# Fitting an antibody Fv to a charged helical surface on an archaeal DUF424 protein

The site on this archaeal DUF424 family protein poses a problem of mixed charge. Lysines and acidic residues lie side by side on a largely helical surface, along with small polar groups and a few nonpolar side chains. A binder residue that complements one charge can therefore end up beside another that repels it.

Target sequence: MSSMRCEKTGETRMNFIVCAKQGPHANILVVTDADLIGKVIEEGKLQLDLTKKFYQGEEKTKDKVKVMLSTCSHLHLTGKGAVAIGVEMELVNSDKILYVNGVPHAQVIVEN

Starting Fv: VH: DVQLQESGPSLVKPSQTLSLTCSVTGDSVTSDEWSWIRKFPGNRLEYMGYVDESGSTEYNPSLKSRISITRDTSKNQYYLDLNSVTTEDTATYYCANLSNGYWGQGTLVTVSA VL: DIVLTQSPATLSVTPGNSVSLSCRASQSVNKLLHWYQQKSHESPRLLIKYAKKLESGIPSRFSGSGSGTDFTLSINSVETEDFGMYFCQQSFSDNGTFGGGTKLEIK

Modelled complex:
Amino acid sequence: MSSMRCEKTGETRMNFIVCAKQGPHANILVVTDADLIGKVIEEGKLQLDLTKKFYQGEEKTKDKVKVMLSTCSHLHLTGKGAVAIGVEMELVNSDKILYVNGVPHAQVIVEN
Amino acid sequence: DVQLQESGPSLVKPSQTLSLTCSVTGDSVTSDEWSWIRKFPGNRLEYMGYVDESGSTEYNPSLKSRISITRDTSKNQYYLDLNSVTTEDTATYYCANLSNGYWGQGTLVTVSA
Amino acid sequence: DIVLTQSPATLSVTPGNSVSLSCRASQSVNKLLHWYQQKSHESPRLLIKYAKKLESGIPSRFSGSGSGTDFTLSINSVETEDFGMYFCQQSFSDNGTFGGGTKLEIK
Repeated sequence: MSSMRCEKTGETRMNFIVCAKQGPHANILVVTDADLIGKVIEEGKLQLDLTKKFYQGEEKTKDKVKVMLSTCSHLHLTGKGAVAIGVEMELVNSDKILYVNGVPHAQVIVEN
Repeated sequence: DVQLQESGPSLVKPSQTLSLTCSVTGDSVTSDEWSWIRKFPGNRLEYMGYVDESGSTEYNPSLKSRISITRDTSKNQYYLDLNSVTTEDTATYYCANLSNGYWGQGTLVTVSA
Repeated sequence: DIVLTQSPATLSVTPGNSVSLSCRASQSVNKLLHWYQQKSHESPRLLIKYAKKLESGIPSRFSGSGSGTDFTLSINSVETEDFGMYFCQQSFSDNGTFGGGTKLEIK
């Protein structure tokens, strides 16, 4: 295990769940609105299954997330809050946001 | 709109504790990081510390032995306590949300015998 | 601590001319570098976030550039309302330090 350990909280918060994963080609930072963890979001053929271990992680505040996003090249952002941070920091093009039942999701490779 | 307002005494004696209140309207003190910053005579800004969404704090290491930042979520306020002040603590004190650029108007606190 | 060194300390300019203000960080802050303006008897005003993102309501004559350790605030065609202090601030560390400031004054 070469990445940060991931934990899940059971409480609704204004915070985010963050997991850093080491992929075969780049490190991946997974950031999800904390209140979405454990949900399955569906619209037609589209699904965000936030019960999966992929989304489990450590709770972080918004400003801690900003620091982590500034250091990572591959992002998975899920939720209004997480995607909004990516847009604010100009890491996410709003044209590339996928919406599933009103829940935004973005996968981004950040150029250095 | 989010507004921040500092309140507290304008004159404090050396060796006493400087205590200030920041009243926040238009947002919750639990929604973001909330900071204290001070400006010395001569226009130097010093970051003092913050309280975050979870109530955790981080302080400027130069102040850590004598600073405390706390909050009262029921009043939507957060506080600065600076112990054992000297005349070198004379400054204008601001409360701020730095992520959105919201600042109070500032309050001048003079430390004098 | 991350030290932000601003230069010059004072910059005298005739309105209509353009200026650049420097901020250097003692270690990389990536793009987490922000610019503030403070006029006499006012609170600081956020101008630029994340090195180059112009905040809403800030005139387009302001721009920012840089990443890592070297950052520049540029003001194209300085107006009389622009005179005052300019500070950089980093949010990379928990101790979100400010630079020492550059005073922009009329020549």

None of these binders has been made or assayed, and all structures and binding effects are predictions. HC and LC denote the binder's heavy and light chains, each numbered sequentially rather than by an antibody scheme.

In the starting complex, the HC faces target T61 through K64, with a salt bridge from HC D32 to K62. The LC covers target V67, S70 and E88 through E90, and forms salt bridges from LC D94 to K64 and from LC K49 to E88. Each step is compared with the current lead, initially this design.

## Step 1: HC Y50F/LC S91G

HC Y50F/LC S91G seems to hurt predicted binding severely. In the current lead, HC Y50 hydrogen-bonds to target K64, while LC S91 only grazes target V67. The variant cannot be placed reliably on the target. Losing the tyrosine hydroxyl is a plausible cause, but glycine may also loosen CDR-L3, and the two effects are not separated.

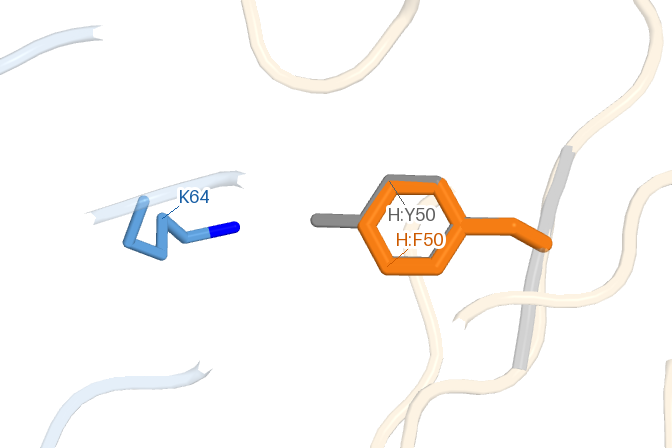
HC Y50F is overlaid on the earlier pose near target K64, with the old side chain in gray, the new one in orange and target residues in blue. Here and below, any dashes link polar atoms that lie close in one sampled model; the discussion ignores those that don't recur across predictions.

## Step 2: HC S54L

With HC S54L, the binder's predicted hold on the target tightens. The serine in CDR-H2 has no steady contact, whereas leucine packs against target T61, alongside HC D52 and E53. The longer nonpolar side chain probably covers threonine surface that serine cannot reach. This variant becomes the current lead.

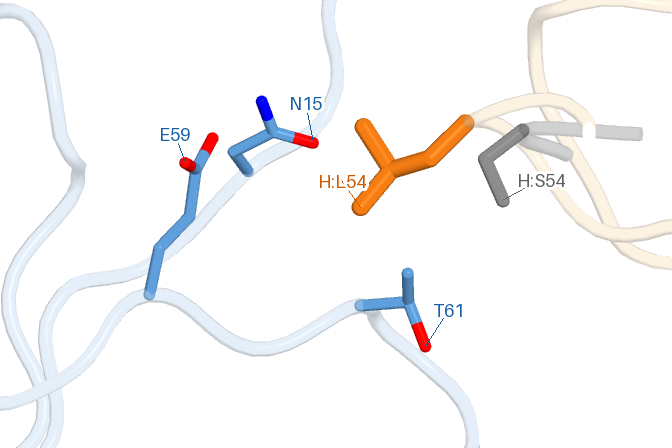
HC S54L is shown with target N15, E59 and T61.

## Step 3: LC N30R

Introducing LC N30R sharply decreases predicted affinity. LC N30, in CDR-L1, rests against target S70 and hydrogen-bonds to both its side chain and its backbone. With arginine, no dependable binding arrangement emerges. This version of the binder may rely on the asparagine's short-range hydrogen bonds, and the change is not kept.

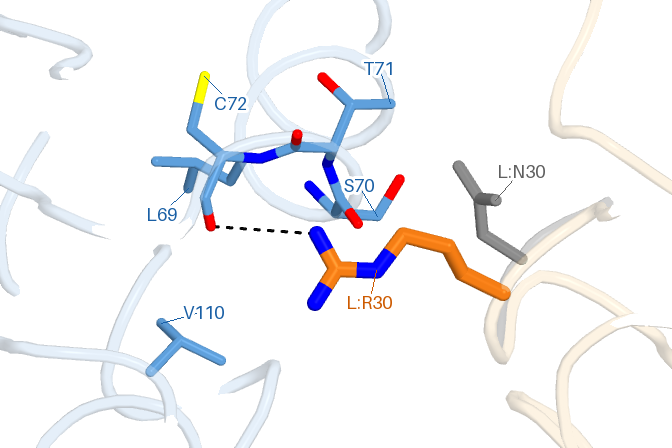
LC N30R is shown near target S70, T71 and C72.

## Step 4: HC D27M/E33Q

The binder bearing HC D27M/E33Q is predicted to outperform the current lead. HC E33, in CDR-H1, presses against target D63, bringing two negative charges together. Glutamine keeps the packing, removes the charge and adds a hydrogen bond to D63. HC position 27 has no lasting target contact as either residue. Relief of repulsion is the likeliest explanation, although a contribution from D27M cannot be excluded. Both changes are carried forward.

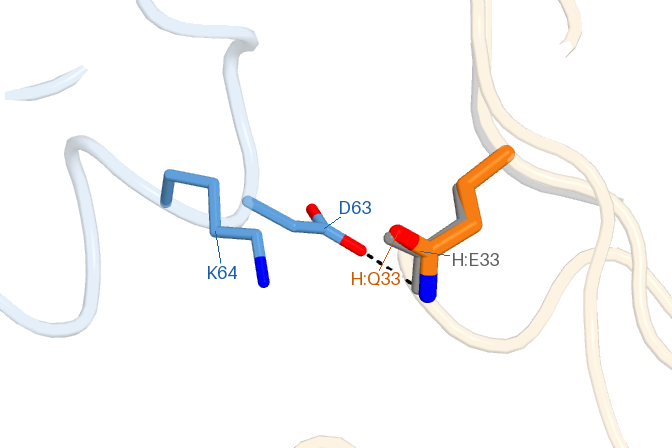
HC E33Q is shown with target D63 and K64.

## Step 5: HC Y50W/HC S99Y/LC N30Y

Predicted binding deteriorates markedly after HC Y50W/HC S99Y/LC N30Y. Tryptophan at HC 50 gives up the hydrogen bond to target K64 and scarcely reaches it. In CDR-H3, tyrosine replaces a loosely touching serine, packs against target K62, K66 and E88, and hydrogen-bonds to E88. LC Y30 lies against target S70 and T71 without the asparagine's hydrogen bonds.

The binder also shifts, losing the packing of LC K31 on target M89 and of LC K53 on target E90. The added bulk may displace more useful contacts than it creates, though no single change can be blamed.

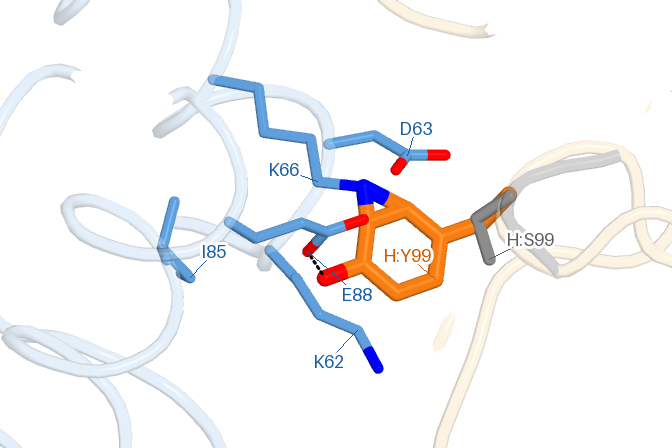
HC S99Y is shown near target K62, K66 and E88, with the old binder overlaid on the new pose.

## Step 6: HC D32E/LC K31I

HC D32E/LC K31I renders the binder neither more nor less potent in the prediction. HC E32 preserves the salt bridge to target K62 and still lies near the like charge of D63. LC K31 packs against target M89 and hydrogen-bonds to its backbone, whereas isoleucine only brushes M89 and S70.

Elsewhere, LC F92 gains packing on target T71. HC Q33 loses its hydrogen bond to target D63, and HC E53 loses its bond to the K62 backbone while coming close to D63. Gains and losses may offset each other, and the current lead stands.

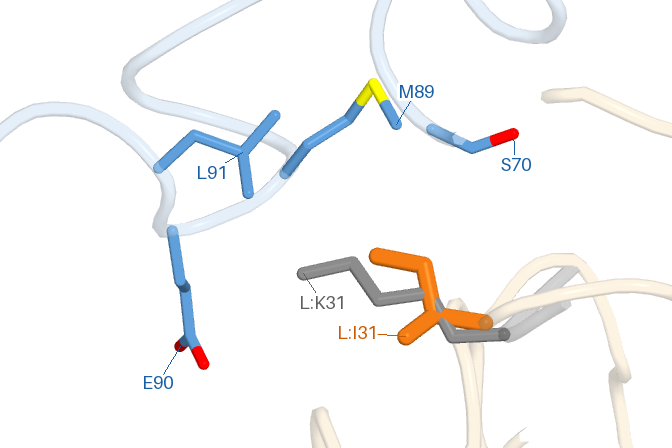
LC K31I is shown with target S70, M89, E90 and L91.

## Step 7: LC K31I

LC K31I alone seems not to matter for predicted binding. The lysine's packing and backbone hydrogen bond at target M89 again give way to a glancing contact, and LC F92 again reaches target T71. The new aromatic packing may compensate for the loss. The change is not adopted at this step.

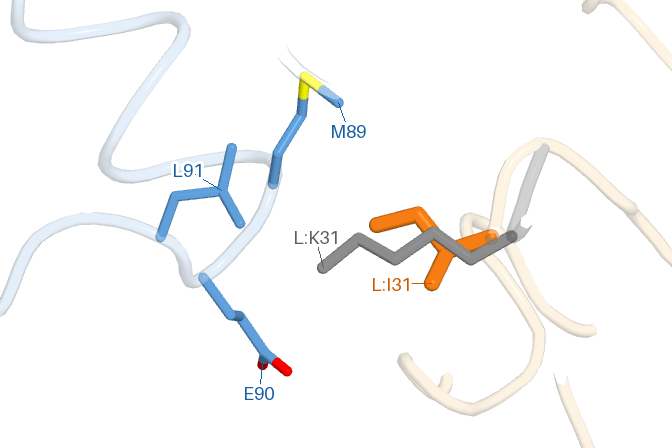
LC K31I is shown beside target M89, E90 and L91.

## Step 8: HC L54I/HC S99G/LC D94Y

With HC L54I/HC S99G/LC D94Y, the predicted hold on the target loosens greatly, and the binder's position becomes uncertain. LC D94Y removes the acid that forms a salt bridge with target K64. HC L54I moves the branch point of a side chain that packs against target T61, and HC S99G may make CDR-H3 more flexible. The lost charge pair is an obvious suspect, but any of these could contribute.

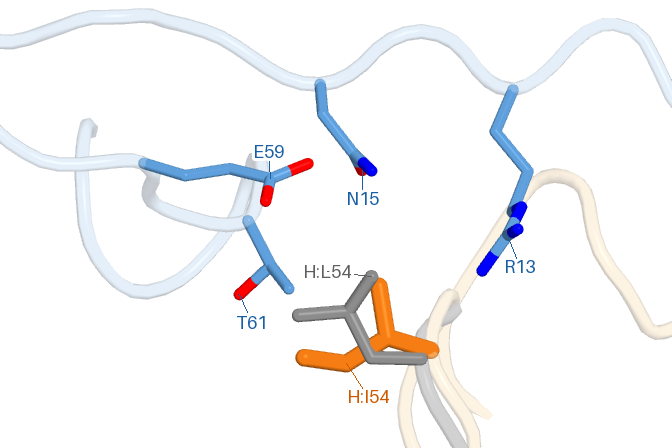
HC L54I is overlaid on the earlier pose near target N15, E59 and T61.

## Step 9: HC D32E

Introducing HC D32E leaves predicted affinity about the same. The longer acid keeps the salt bridge to target K62 and, in this variant, lies clear of D63. However, the hydrogen bonds from HC Q33 to target D63 and from HC E53 to the K62 backbone are lost, which may cancel any relief of repulsion. The current lead is retained.

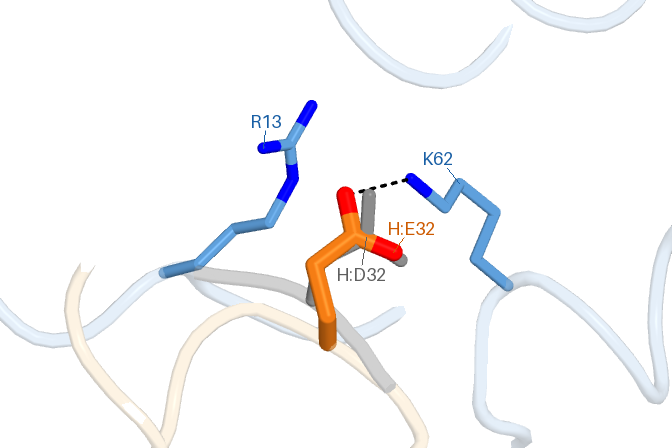
HC D32E is shown with target R13 and K62.

## Step 10: HC E53Q

The binder bearing HC E53Q is predicted to underperform the current lead by a wide margin. HC E53 packs against target T61 and hydrogen-bonds to the K62 backbone, while the glutamine variant yields no trustworthy complex. Because the two side chains are similar in size, the carboxylate itself probably matters, perhaps as an acceptor for the backbone NH near a positive lysine. Neutralizing a glutamate is thus no general remedy at this site.

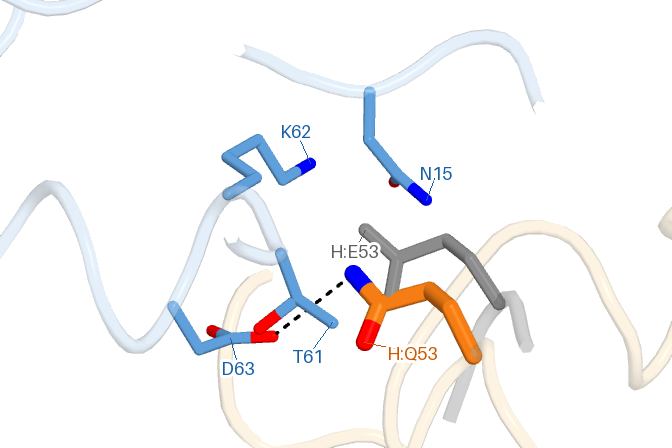
HC E53Q is shown with target N15, T61, K62 and D63.

## Step 11: LC N30R

Predicted binding remains comparable after LC N30R, now made in a design that carries HC D27M/E33Q. Arginine gives up the hydrogen bonds to target S70 and packs against both S70 and T71. The binder shifts, and LC K31 loses its contacts with target M89. The contrast with step 3 suggests that the altered HC lets the binder tolerate this rearrangement. The current lead stays in place.

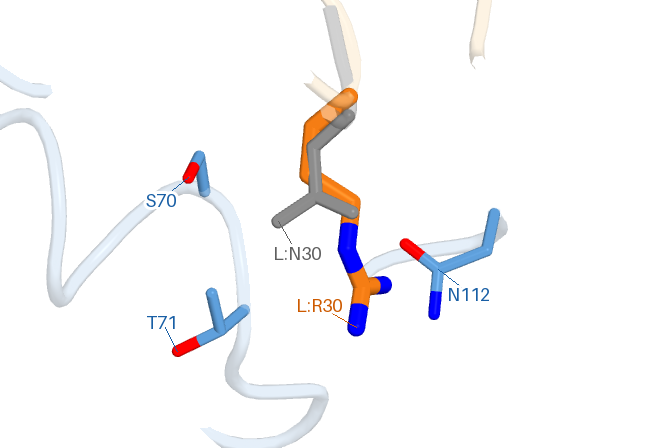
LC N30R is shown with target S70, T71 and N112.

## Step 12: LC L32S

LC L32S renders the binder far less potent in the prediction, with no well-defined complex. LC L32, in CDR-L1, packs against target V67 and S70. Serine is too short and polar to cover the valine in the same way, so the change probably removes an important hydrophobic contact.

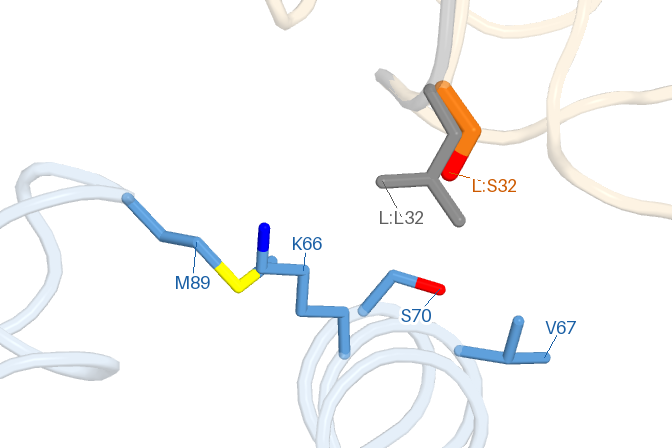
LC L32S is overlaid on the earlier pose near target K66, V67, S70 and M89.

## Step 13: HC E53Y/LC N30H/LC L32N

HC E53Y/LC N30H/LC L32N seems to hurt predicted binding badly, and the binder's placement is again unresolved. The changes remove the HC carboxylate at the target K62 backbone, the LC amide at target S70 and the LC leucine over target V67. The result agrees with steps 10 and 12, but does not show how much each change costs.

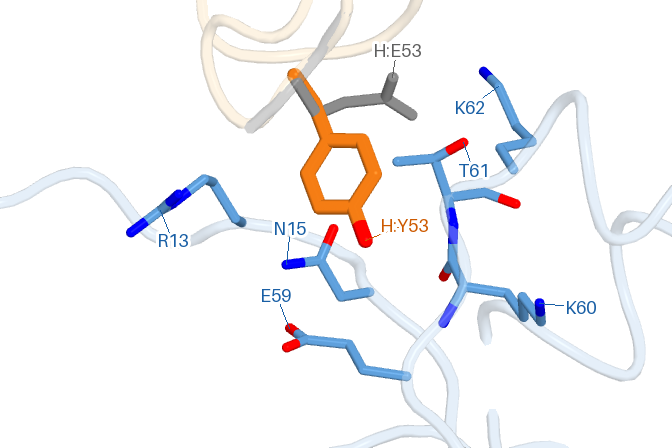
HC E53Y is overlaid on the earlier pose near target E59, K60, T61 and K62.

## Step 14: LC K53S/S91N

With LC K53S/S91N, the predicted hold on the target loosens substantially. LC K53, in CDR-L2, hydrogen-bonds to the target E88 backbone and packs against E90, whereas serine only hydrogen-bonds to E90. LC N91 skims target D63 as well as the V67 that the original serine grazes.

LC Y50 gains packing on target K66, and LC K49 moves away from that like charge. These contacts do not readily explain so large a drop, although removing a positive charge beside two target glutamates may contribute.

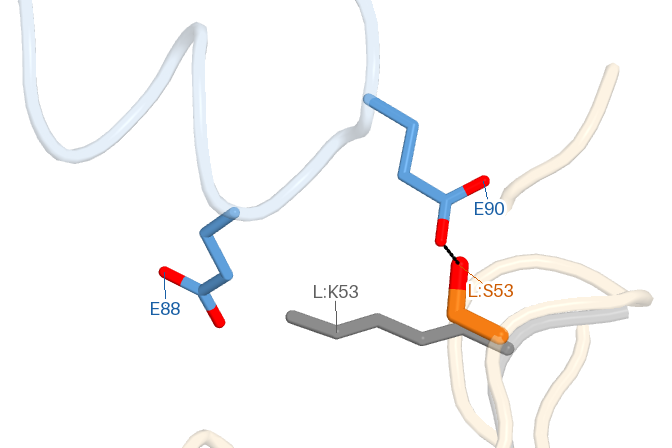
LC K53S is shown with target E88 and E90.

## Step 15: HC D32E/LC N30R/LC K31I

Introducing HC D32E/LC N30R/LC K31I increases predicted affinity. HC E32 keeps the salt bridge to target K62 and avoids D63. LC R30 trades hydrogen bonds at target S70 for packing on S70 and T71, while LC I31 retains only light contact with target M89.

The binder shifts, so that HC S99 hydrogen-bonds to target K66 and LC F92 packs against T71. Against these gains, HC Q33 loses its hydrogen bond to target D63, and HC E53 approaches that acid. Each change alone is roughly neutral in this background, so the benefit appears to come from the combination. One possibility is that the shift accompanying LC R30 suits isoleucine at LC 31 better than lysine. All three changes are kept.

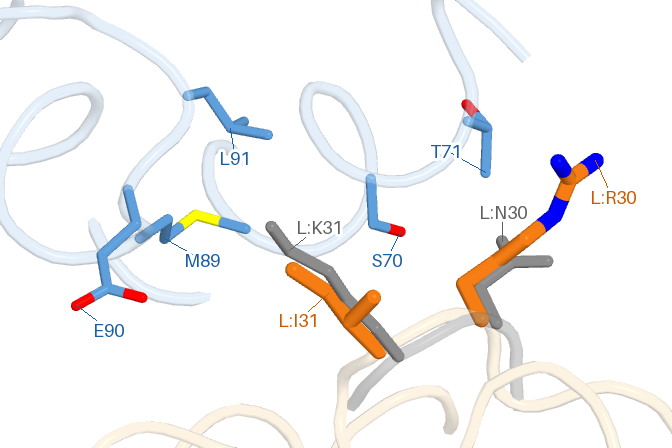
LC N30R/K31I is shown with target S70, T71, M89, E90 and L91.

## The resulting design

The best design carries HC D27M/D32E/E33Q/S54L and LC N30R/K31I. Its predicted binding is far better than that of the starting Fv, and its interface is modelled with confidence.

Final Fv: VH: DVQLQESGPSLVKPSQTLSLTCSVTGMSVTSEQWSWIRKFPGNRLEYMGYVDELGSTEYNPSLKSRISITRDTSKNQYYLDLNSVTTEDTATYYCANLSNGYWGQGTLVTVSA VL: DIVLTQSPATLSVTPGNSVSLSCRASQSVRILLHWYQQKSHESPRLLIKYAKKLESGIPSRFSGSGSGTDFTLSINSVETEDFGMYFCQQSFSDNGTFGGGTKLEIK

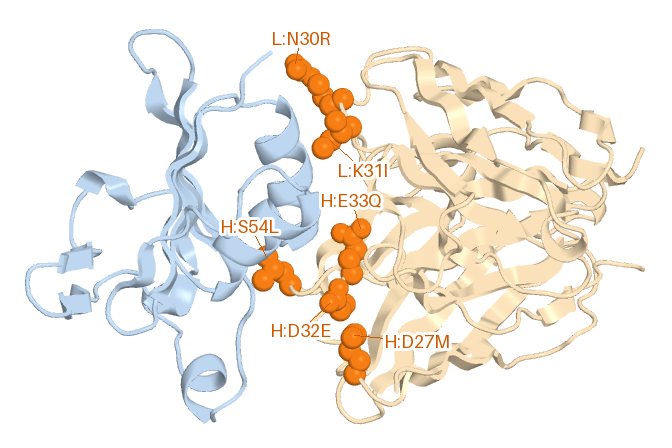
The final complex shows the target in pale blue, the binder in pale orange and the side chains that differ from the start as orange spheres.

## What the predictions favor at this target

The predictions favor charge matched residue by residue. Acids at HC 32 and LC 94 pair with target K62 and K64, and HC Y50 adds a hydrogen bond to K64. Beside target D63, a neutral amide at HC 33 appears preferable to an acid, yet HC 53 is best left as glutamate. Target E88 through E90 are met by LC K49, Y50 and K53, and the small HC S99 hydrogen-bonds to target K66.

Nonpolar packing is favored from leucine at HC 54 on target T61 and from leucine at LC 32 on target V67, with LC F92 spanning V67 and T71. Arginine at LC 30 is favorable only in company with HC E32 and LC I31, so changes that are neutral alone can merit testing together.

The clearest changes to avoid are neutralizing HC E53 and replacing LC L32 with a small polar residue. Replacing HC Y50, LC K53 or LC D94, or adding several aromatics at once, also accompanies much weaker predicted binding, although that evidence comes only from combined changes.